The target is the LWR-salt protein from Halobacteria.

Target sequence: MDASYVFRVRFTLSPRRARIDPDAFETVLRIPAPPPGEEGWLLFRDTLWRGEANDDEHARRLCGDRLPEGVEVLSATFAEFETDEAYLAALREAVGDDLAAFRADSVREALHKYFGSSIRVDADGDPATERSGERDGESRRDDEETEEG

Starting binder sequence: GYSRLSLDELADDEKYIVSLLYDLLPGRSKYYGKTIRIEFEDDDGKKTIIYLRIIKPVSDGDFEIYREN

Backbone model:
Amino acid sequence: MDASYVFRVRFTLSPRRARIDPDAFETVLRIPAPPPGEEGWLLFRDTLWRGEANDDEHARRLCGDRLPEGVEVLSATFAEFETDEAYLAALREAVGDDLAAFRADSVREALHKYFGSSIRVDADGDPATERSGERDGESRRDDEETEEG
Amino acid sequence: GYSRLSLDELADDEKYIVSLLYDLLPGRSKYYGKTIRIEFEDDDGKKTIIYLRIIKPVSDGDFEIYREN
């Protein structure tokens, strides 16, 4: 079971003796989600509110910590929570076991509070869509990325 | 003019920047077919210009590097 927080990151390189044109770039950063119940599995509670980063500076630091030295993050926008069915089921179970910790009356309410409508479930029944080939700017198809322009 | 280069022909600081861009820009990104201009200054203050062009979906070794002479 696999899931990832997907961020769209604008960045610049901070070279001492180089100038780069264009001077800013975009990439997609996938941050693996720990299995529910394991250390760090509550990152969504600390980071998201209704499908968006709850604090821009925190999001920039979170993404910057996951990028190589010399990369300066200009912005980090939460795009989606990408998950398979097994992870989502485990997530729902873990949230349901302690709804009071999420100040919610239902699992649906708890997840919507943080993820909003940003949970994207992979099609497990389509073997050609296995994640091993999709490391960067995610889309459901090879030839269709979200237009950024 | 211009001289085409391989990655191994770059100085260490040049290679580092080019490698970062290669690793961070996705293979079917908006950068496919576009040119990135990088102006380097060496220890003596001499400037050199490198053009990086992504010519295929990004994977190992799929880009062109040119130095301006």
């Amino acid at each position: 079971m696999d899931a990832s927080y997907v961020f769209r990151v604008r960045f610049t390189l901070s070279p001492r003796r180089a100038r780069i044109d264009p001077d800013a770039f975009e990439t997609v950063l996938r941050i693996p989600a720990p299995p529910p119940g394991e250390e760090g599995w509550l990152l969504f509670r600390d980071t998201l509110w209704r499908g968006e980063a709850n604090d821009d500076e925190h999001a920039r630091r979170l993404c910057g910590d996951r990028l190589p030295e010399g990369v300066e993050v200009l912005s980090a926008t939460f795009a989606e929570f990408e998950t398979d069915e097994a992870y989502l089921a485990a997530l729902r179970e873990a949230v349901g076991d302690d709804l009071a910790a999420f100040r919610a009356d239902s699992v649906r309410e708890a997840l919507h509070k943080y993820f909003g409508s940003s949970i994207r479930v992979d099609a497990d029944g389509d073997p050609a869509t296995e994640r091993s080939g999709e490391r960067d700017g995610e889309s459901r198809r090879d030839d269709e990325e979200t237009e950024e322009g | 003019g211009y001289s085409r280069l391989s990655l191994d022909e770059l100085a260490d600081d040049e290679k580092y920047i080019v490698s970062l861009l290669y690793d961070l820009l996705p293979g079917r990104s908006k950068y496919y077919g576009k040119t990135i201009r990088i102006e380097f200054e060496d220890d003596d203050g001499k400037k050199t210009i490198i053009y990086l062009r992504i010519i295929k979906p990004v994977s190992d070794g799929d880009f062109e590097i040119y130095r301006e002479n």

Every structure and binding outcome here is a computed prediction, and none has been measured.

The first design makes the changes P26K/R28E/D44N, all in binder loops. P26 only grazes the target's E26 and T27, R28 brushes the target's E145, and D44 has no lasting contact. The variant is predicted to gain affinity for the target, and it becomes the baseline. The new E28 rests against the target's T27 and hydrogen-bonds to the backbone of the target's V28, while K26 and N44 hold no partner. A carboxylate accepting a backbone hydrogen bond is the likeliest source of the gain, although the three changes are not separated.

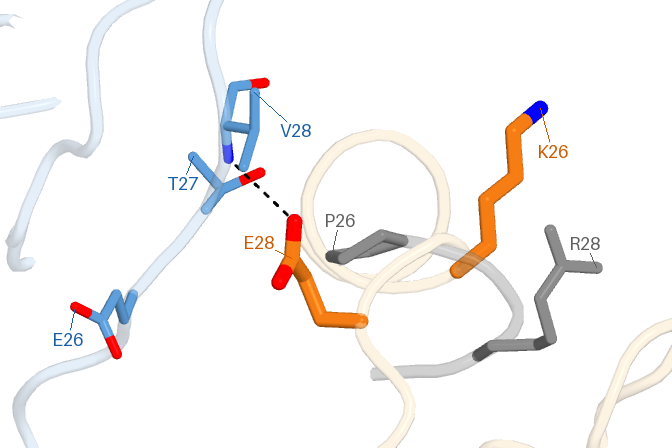
R28E and P26K near the target's E26, T27 and V28, with the old binder laid onto the new pose, old side chains in gray, new ones in orange and target residues in blue. Throughout, dashed lines are the polar contacts of just the one model drawn; the text goes by what most predictions agree on, which may be fewer bonds.

The next design is D13Q/D60P. Neither aspartate, one in the binder's first helix and one in a loop, keeps any contact with the target. Per the model, binding moves neither up nor down to any clear degree, and the baseline stays. Q13 just reaches the target's R17 and A18, and P60 engages nothing, so the pair seems too peripheral to matter.

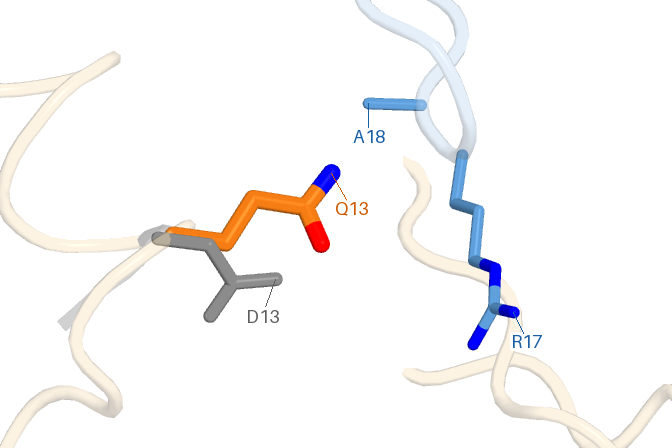
D13Q beside the target's R17 and A18.

A11K/G61V replaces two small binder loop residues, neither in steady touch with the target. The pair is predicted to improve binding and joins the first three changes in the baseline. K11 and V61 do not engage the target either, though the binder's E28 gains a hydrogen bond to the target's T27. The effect may be indirect, through the binder's own conformation, but the contacts do not settle it.

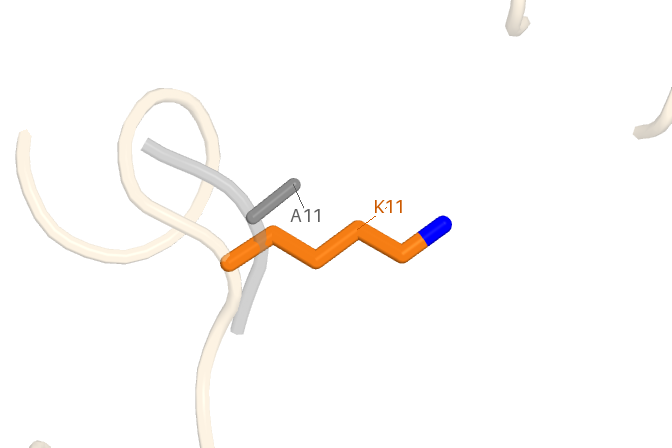
A11K, with no target residue close enough to be drawn.

In L20R/E28S/K56L, the binder's L20, in the first helix, starts out against the target's L13, P68 and V71. E28 has its bonds to the target's T27 and V28, and the loop residue K56 has no partner. The variant is expected to lose affinity and is set aside. R20 keeps the target's P68 and hydrogen-bonds to the backbone of E69, but gives up L13 and V71. S28 and L56 make no lasting contact. Arginine probably suits this nonpolar patch poorly, and serine looks too short to do the glutamate's job.

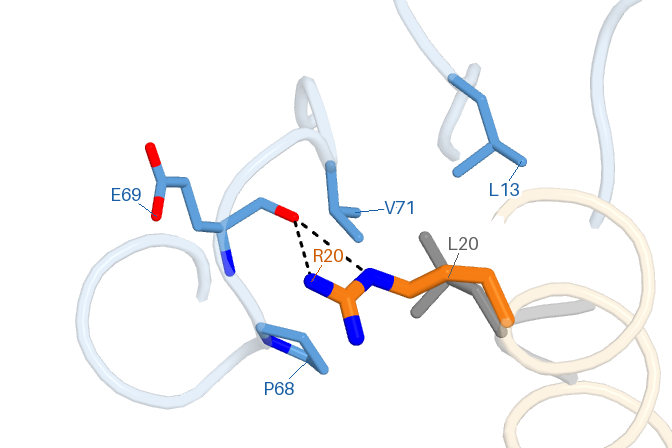
L20R among the target's L13, P68, E69 and V71.

L21R/E28Y/R37F alters the binder's helix, loop and second strand together. L21 lies against the target's L13 and F25, E28 bonds to its T27 and V28, and R37 pairs backbone to backbone with its D21. Modelled binding falls far below the baseline. No reliable complex is predicted, so there are no new contacts to read. Burying a charge between a leucine and a phenylalanine is a plausible cause, with the loss of E28 perhaps adding to it.

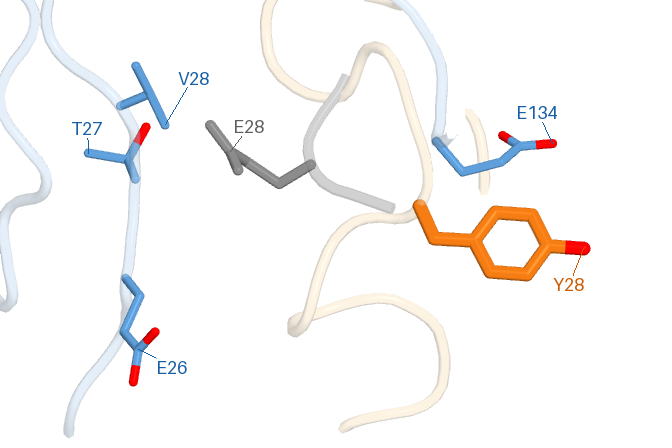
E28Y laid onto the earlier design's pose, near the target's E26, T27, V28 and E134.

Next comes L24V/E39Q/F40W. The binder's helical L24 touches the target's F11 and makes a backbone hydrogen bond to T27. In the binder's second strand, E39 pairs with the backbone of the target's R19, and F40 covers the target's A18. These changes are predicted to weaken binding. V24 keeps the leucine's contacts and adds packing with the target's T27 and P68, the binder's L20 reaches the target's G70, and Q39 and W40 retain their partners. However, the binder's E41 loses its backbone bond with the target's R17, and D43 loses its salt bridge to the same arginine. The larger ring at 40 may unsettle that end of the strand, at a cost the extra packing does not repay.

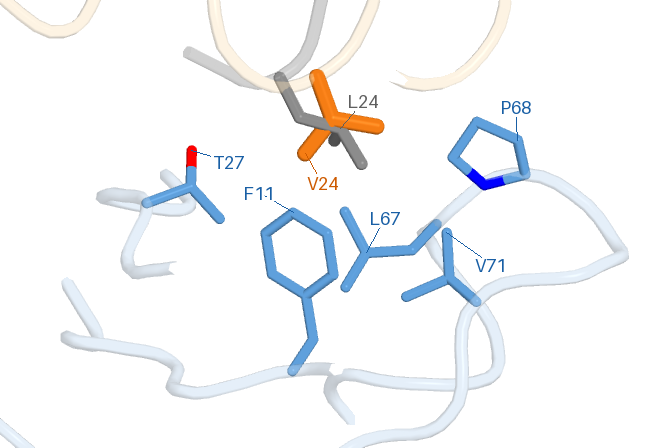
L24V with the target's F11, T27, L67, P68 and V71.

I36E/E41N/D42A stays within the binder's second strand. I36 sits against the target's P22 and F25, while E41 and D42 both hydrogen-bond through their backbones to the target's R17. The variant is predicted to lose a great deal of affinity. E36 still meets the target's F25 but leaves P22, N41 keeps its backbone bond, and A42 loses contact. The binder's E28 also drops its bond to the target's T27. A carboxylate is likely a poor match for proline and phenylalanine rings, and removing two acids near the target's R17 may compound the loss.

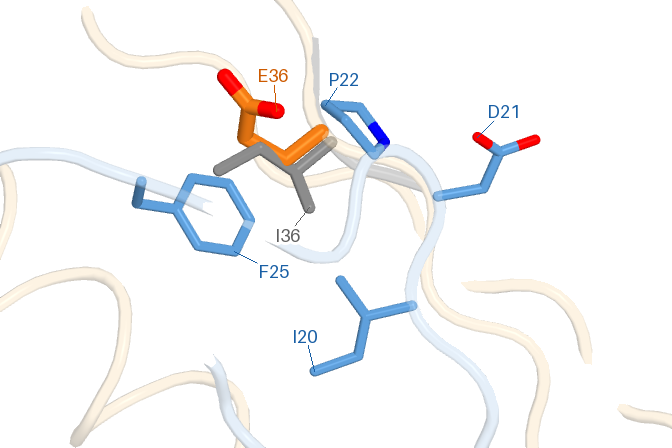
I36E near the target's I20, D21, P22 and F25.

D13Q/I17V changes the binder's first helix, where D13 has no steady partner and I17 only skims the target's L13, P15 and I20. Per the model, binding stays about level with the baseline, which is kept. Q13 hydrogen-bonds to the backbone of the target's R16, V17 still skims L13 and I20, and the binder's L21 gains contact with the target's I20. Both changed positions appear to lie at the rim, where modest substitutions count for little.

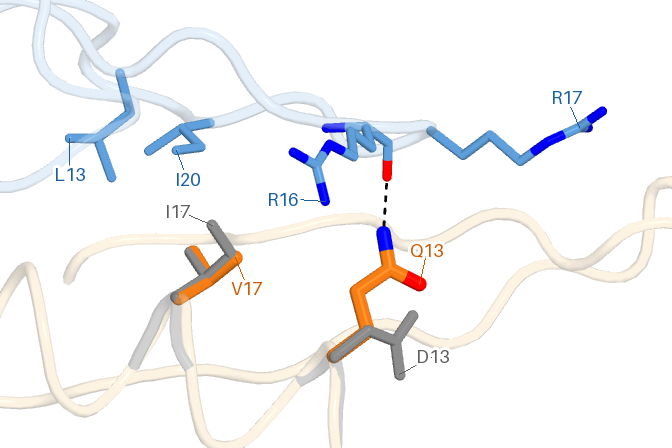
I17V and D13Q near the target's L13, R16, R17 and I20, with the old binder laid onto the new pose.

L20Y/E39Q replaces the binder leucine that meets the target's L13, P68 and V71, and the glutamate whose backbone pairs with the target's R19. The changes are predicted to weaken binding sharply. Y20 keeps the leucine's partners and adds a hydrogen bond to the backbone of the target's V71, and Q39 keeps the strand pairing. The visible loss is the bond from the binder's E28 to the target's T27, which hardly explains so large a drop. The bulkier ring may shift how the helix sits, but the lost charge at 39 cannot be excluded.

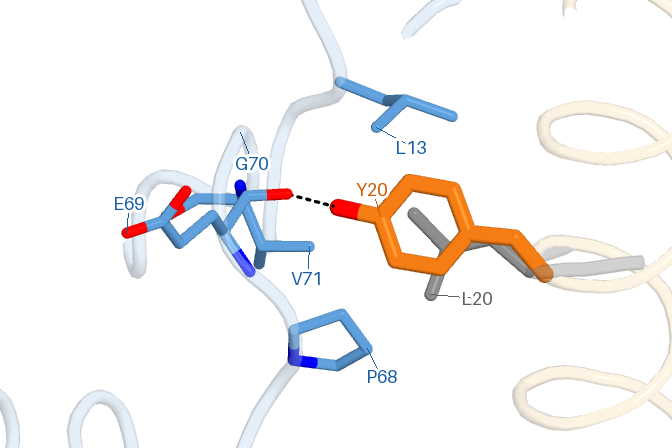
L20Y with the target's L13, P68, E69, G70 and V71.

L21P/D43F removes a binder leucine lying against the target's L13 and F25, along with the loop aspartate that forms a salt bridge with the target's R17. The variant is expected to lose much of its affinity. P21 touches the target's F11 and L13 but not F25, and F43 finds no partner. The binder's L20 leaves the target's L13 and P68, and Y16 loses its hydrogen bond to the backbone of the target's E69. New contacts form from the binder's Y2, Y16 and L24 to the target's P68, R17 and L67, respectively. Proline cannot donate a helical hydrogen bond, so this rearrangement probably reflects a distorted helix.

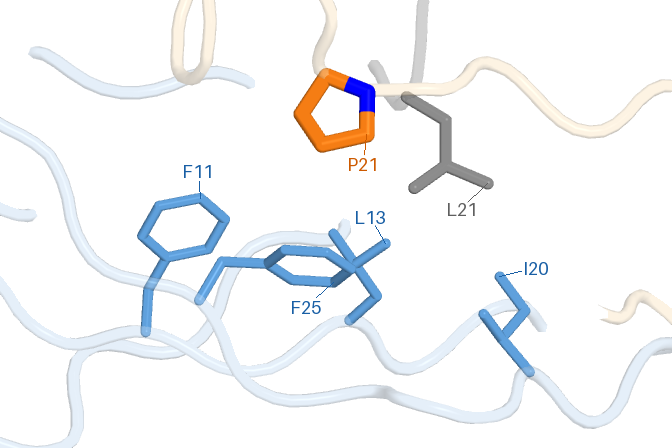
L21P near the target's F11, L13, I20 and F25.

E39W/F40W/D43F places large aromatics at binder positions that meet the target's R19 backbone, A18 and R17, respectively. Computed binding moves downward from the baseline. W39 keeps the strand pairing and also leans on the target's R19, and W40 stays over A18. F43 cannot replace the salt bridge, and the binder's E28 loses its bond to the target's T27. As with L24V/E39Q/F40W, added packing does not seem to make up for losing the ion pair at the target's R17.

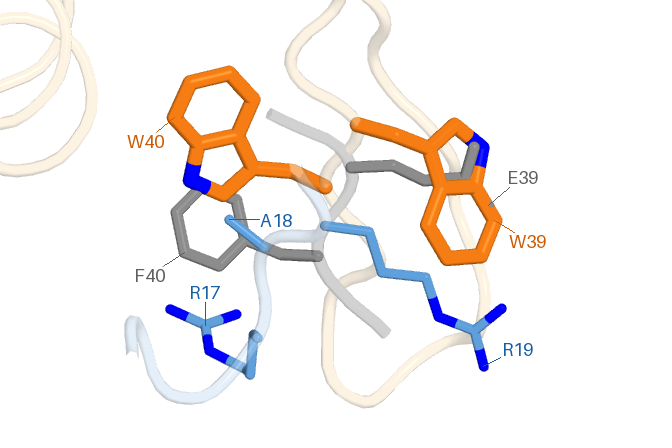
E39W and F40W along the target's R17, A18 and R19.

In I17H/I36L/D42W, the binder's I17 begins in light contact with the target's L13, P15 and I20. I36 lies against the target's P22 and F25, and the D42 backbone bonds to the target's R17. The combination is predicted to weaken binding greatly, and the pose shifts. H17 settles against the target's L13 and P15, W42 against R17 and A18, and the binder's L21 gains the target's F11. But L36 only grazes the target's F25, and the binder's Y31 leaves that ring. The target's D21 now pairs with the binder's E39 instead of R37, bringing two negative charges close, and the bond from the binder's E28 to the target's T27 is lost. The strand appears to have slipped out of register, though no single change can be blamed.

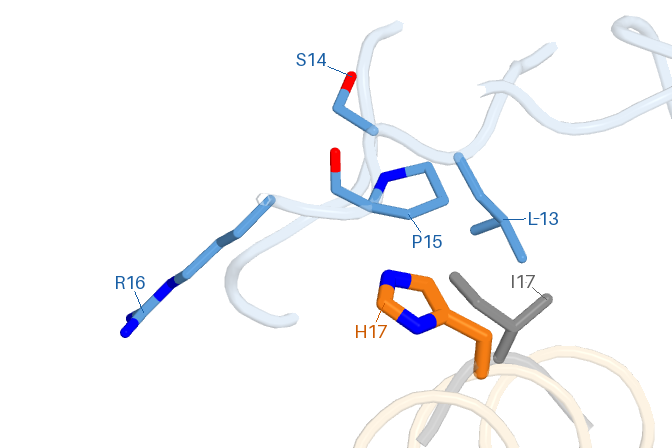
I17H near the target's L13, S14, P15 and R16, with the old binder laid onto the new pose.

L21R/F40K puts positive charges at two nonpolar binder positions, L21 against the target's L13 and F25, and F40 against its A18. The variant is predicted to lose affinity heavily, and the model cannot place it on the target with confidence. Both designs carrying L21R end this way, which suggests that the position needs a hydrophobic side chain. K40 may also be unwelcome so near the target's R17 and R19.

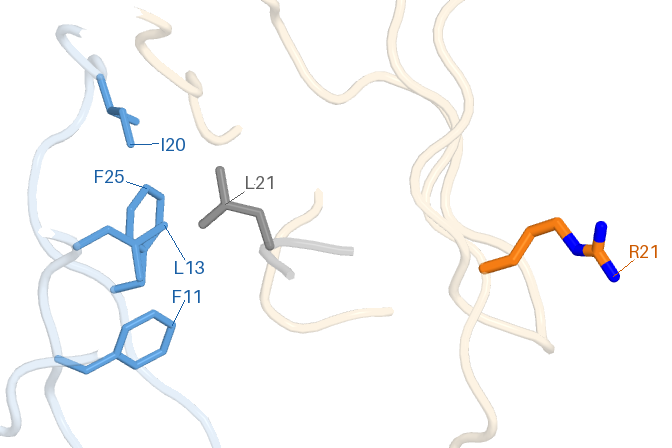
L21R laid onto the earlier design's pose, among the target's F11, L13, I20 and F25.

L25Y/E28T/R37F changes the binder's L25, a helix residue touching the target's F11 and F25. It also replaces E28, bonded to the target's T27 and V28, and R37, paired with the target's D21. Per the model, binding moves steeply downward. Y25 holds the target's F25 but loses F11, T28 has no lasting contact, and F37 preserves the backbone pairing. Tyrosine probably cannot fit against both rings as leucine does, and threonine, like serine, seems too short at 28.

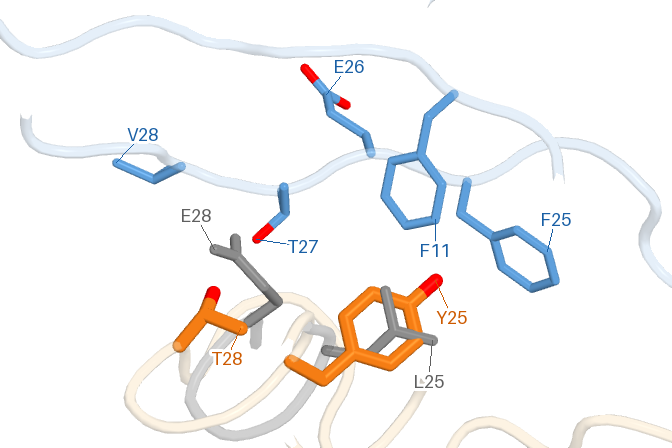
E28T and L25Y near the target's F11, F25, E26, T27 and V28.

L25Y/F40Y/E41V again replaces the binder leucine at the target's F11 and F25, now with the phenylalanine over the target's A18 and the glutamate paired with its R17. These changes are predicted to weaken binding severely, and no dependable pose emerges. The binder's E28 is retained here, which strengthens the suspicion of Y25, although the two strand changes could contribute.

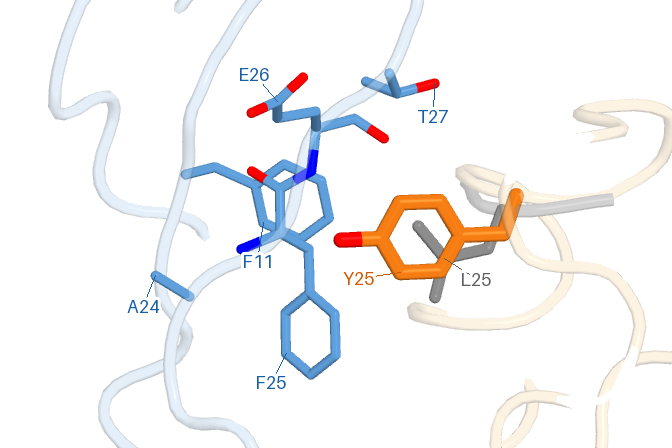
L25Y laid onto the earlier design's pose, near the target's F11, A24, F25, E26 and T27.

L20F/L25W/K56H enlarges two binder leucines, L20 at the target's L13, P68 and V71, and L25 at its F11 and F25. The loop residue K56 has no partner. The variant is expected to lose affinity by a wide margin. F20 trades the target's V71 for F11, W25 keeps only the target's F25, and H56 engages nothing. The binder's Y16 and E28 lose their hydrogen bonds to the target's E69 and T27, and I36 leaves the target's P22. Such scattered losses suggest that the larger rings displace the binder, so being hydrophobic is probably not enough here.

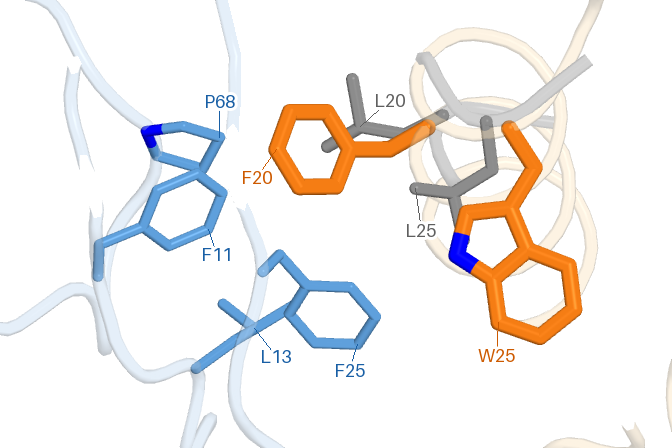
L20F and L25W with the target's F11, L13, F25 and P68, with the old binder laid onto the new pose.

L25R/I38W replaces the binder's L25, at the target's F11 and F25, and its strand residue I38, which lies against the target's I20. Modelled binding drops far below the baseline, with no trustworthy pose. Arginine would bring charge and length into an aromatic patch, and tryptophan may crowd the space between the binder's strand and the target. Either could be responsible.

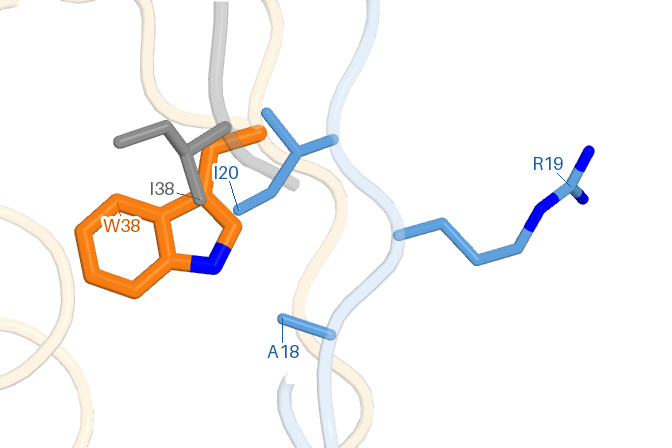
I38W near the target's A18, R19 and I20.

L20N/L25N swaps two binder leucines for polar residues of similar size, one facing the target's L13, P68 and V71 and the other its F11 and F25. The pair is predicted to weaken binding drastically, and the model finds no convincing complex. Amides are costly to bury without hydrogen-bond partners, so these sites likely need leucine's nonpolar surface as well as its size.

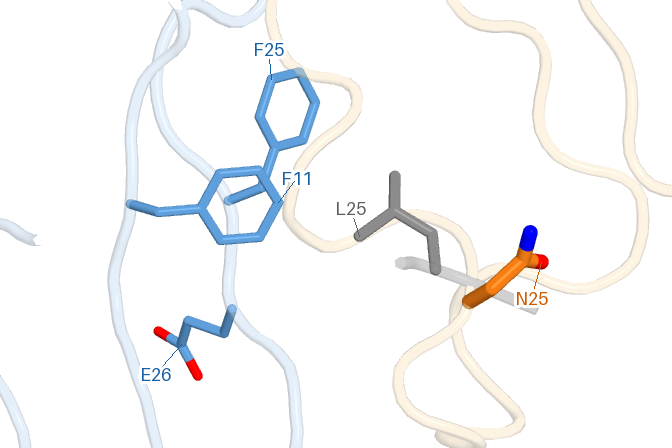
L25N laid onto the earlier design's pose, near the target's F11, F25 and E26.

The best design overall carries A11K/P26K/R28E/D44N/G61V. It is predicted to bind far better than the starting binder, with a confidently modelled interface.

Final binder sequence: GYSRLSLDELKDDEKYIVSLLYDLLKGESKYYGKTIRIEFEDDNGKKTIIYLRIIKPVSDVDFEIYREN

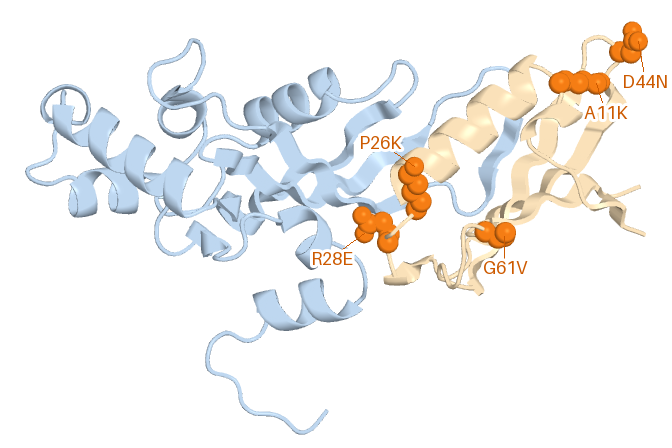
The whole final complex, with the target in pale blue, the binder in pale orange and the side chains that differ from the start as orange spheres.

The predictions favor a binder that covers the target's nonpolar patch with a leucine-rich helix. The binder's L20 meets the target's L13, P68 and V71, L21 meets L13 and F25, L24 meets F11, and L25 meets F11 and F25. Every design that replaces the binder's L20, L21 or L25 fares worse, whether with charged, polar or aromatic residues or a proline. Each includes other changes, so the evidence lies in the pattern.

They also favor a binder strand paired in register with the target's, with the backbones of the binder's R37, E39 and E41 matched to the target's D21, R19 and R17. Side chains at 37 and 39 can change without breaking that pairing, though no such design improves on the baseline. The nonpolar positions are best left as they are: the binder's I36 against the target's P22 and F25, I38 against I20, and F40 against A18. Designs with charges or larger rings at these positions all fall short.

Around this core, the predictions favor glutamate at binder position 28 for the target's T27 and V28, and aspartate at 43 for the target's R17. The best design also retains untested contacts from the binder's Y16 to the target's E69 backbone, K30 to E26, and Y31 to F25 and the E26 backbone. Binder positions 13 and 60 look tolerant, as does valine at 17, and loops outside the interface are worth varying. What to avoid is burying charge in the nonpolar patch, putting proline in the helix, or adding bulk for a new contact at the expense of the existing fit.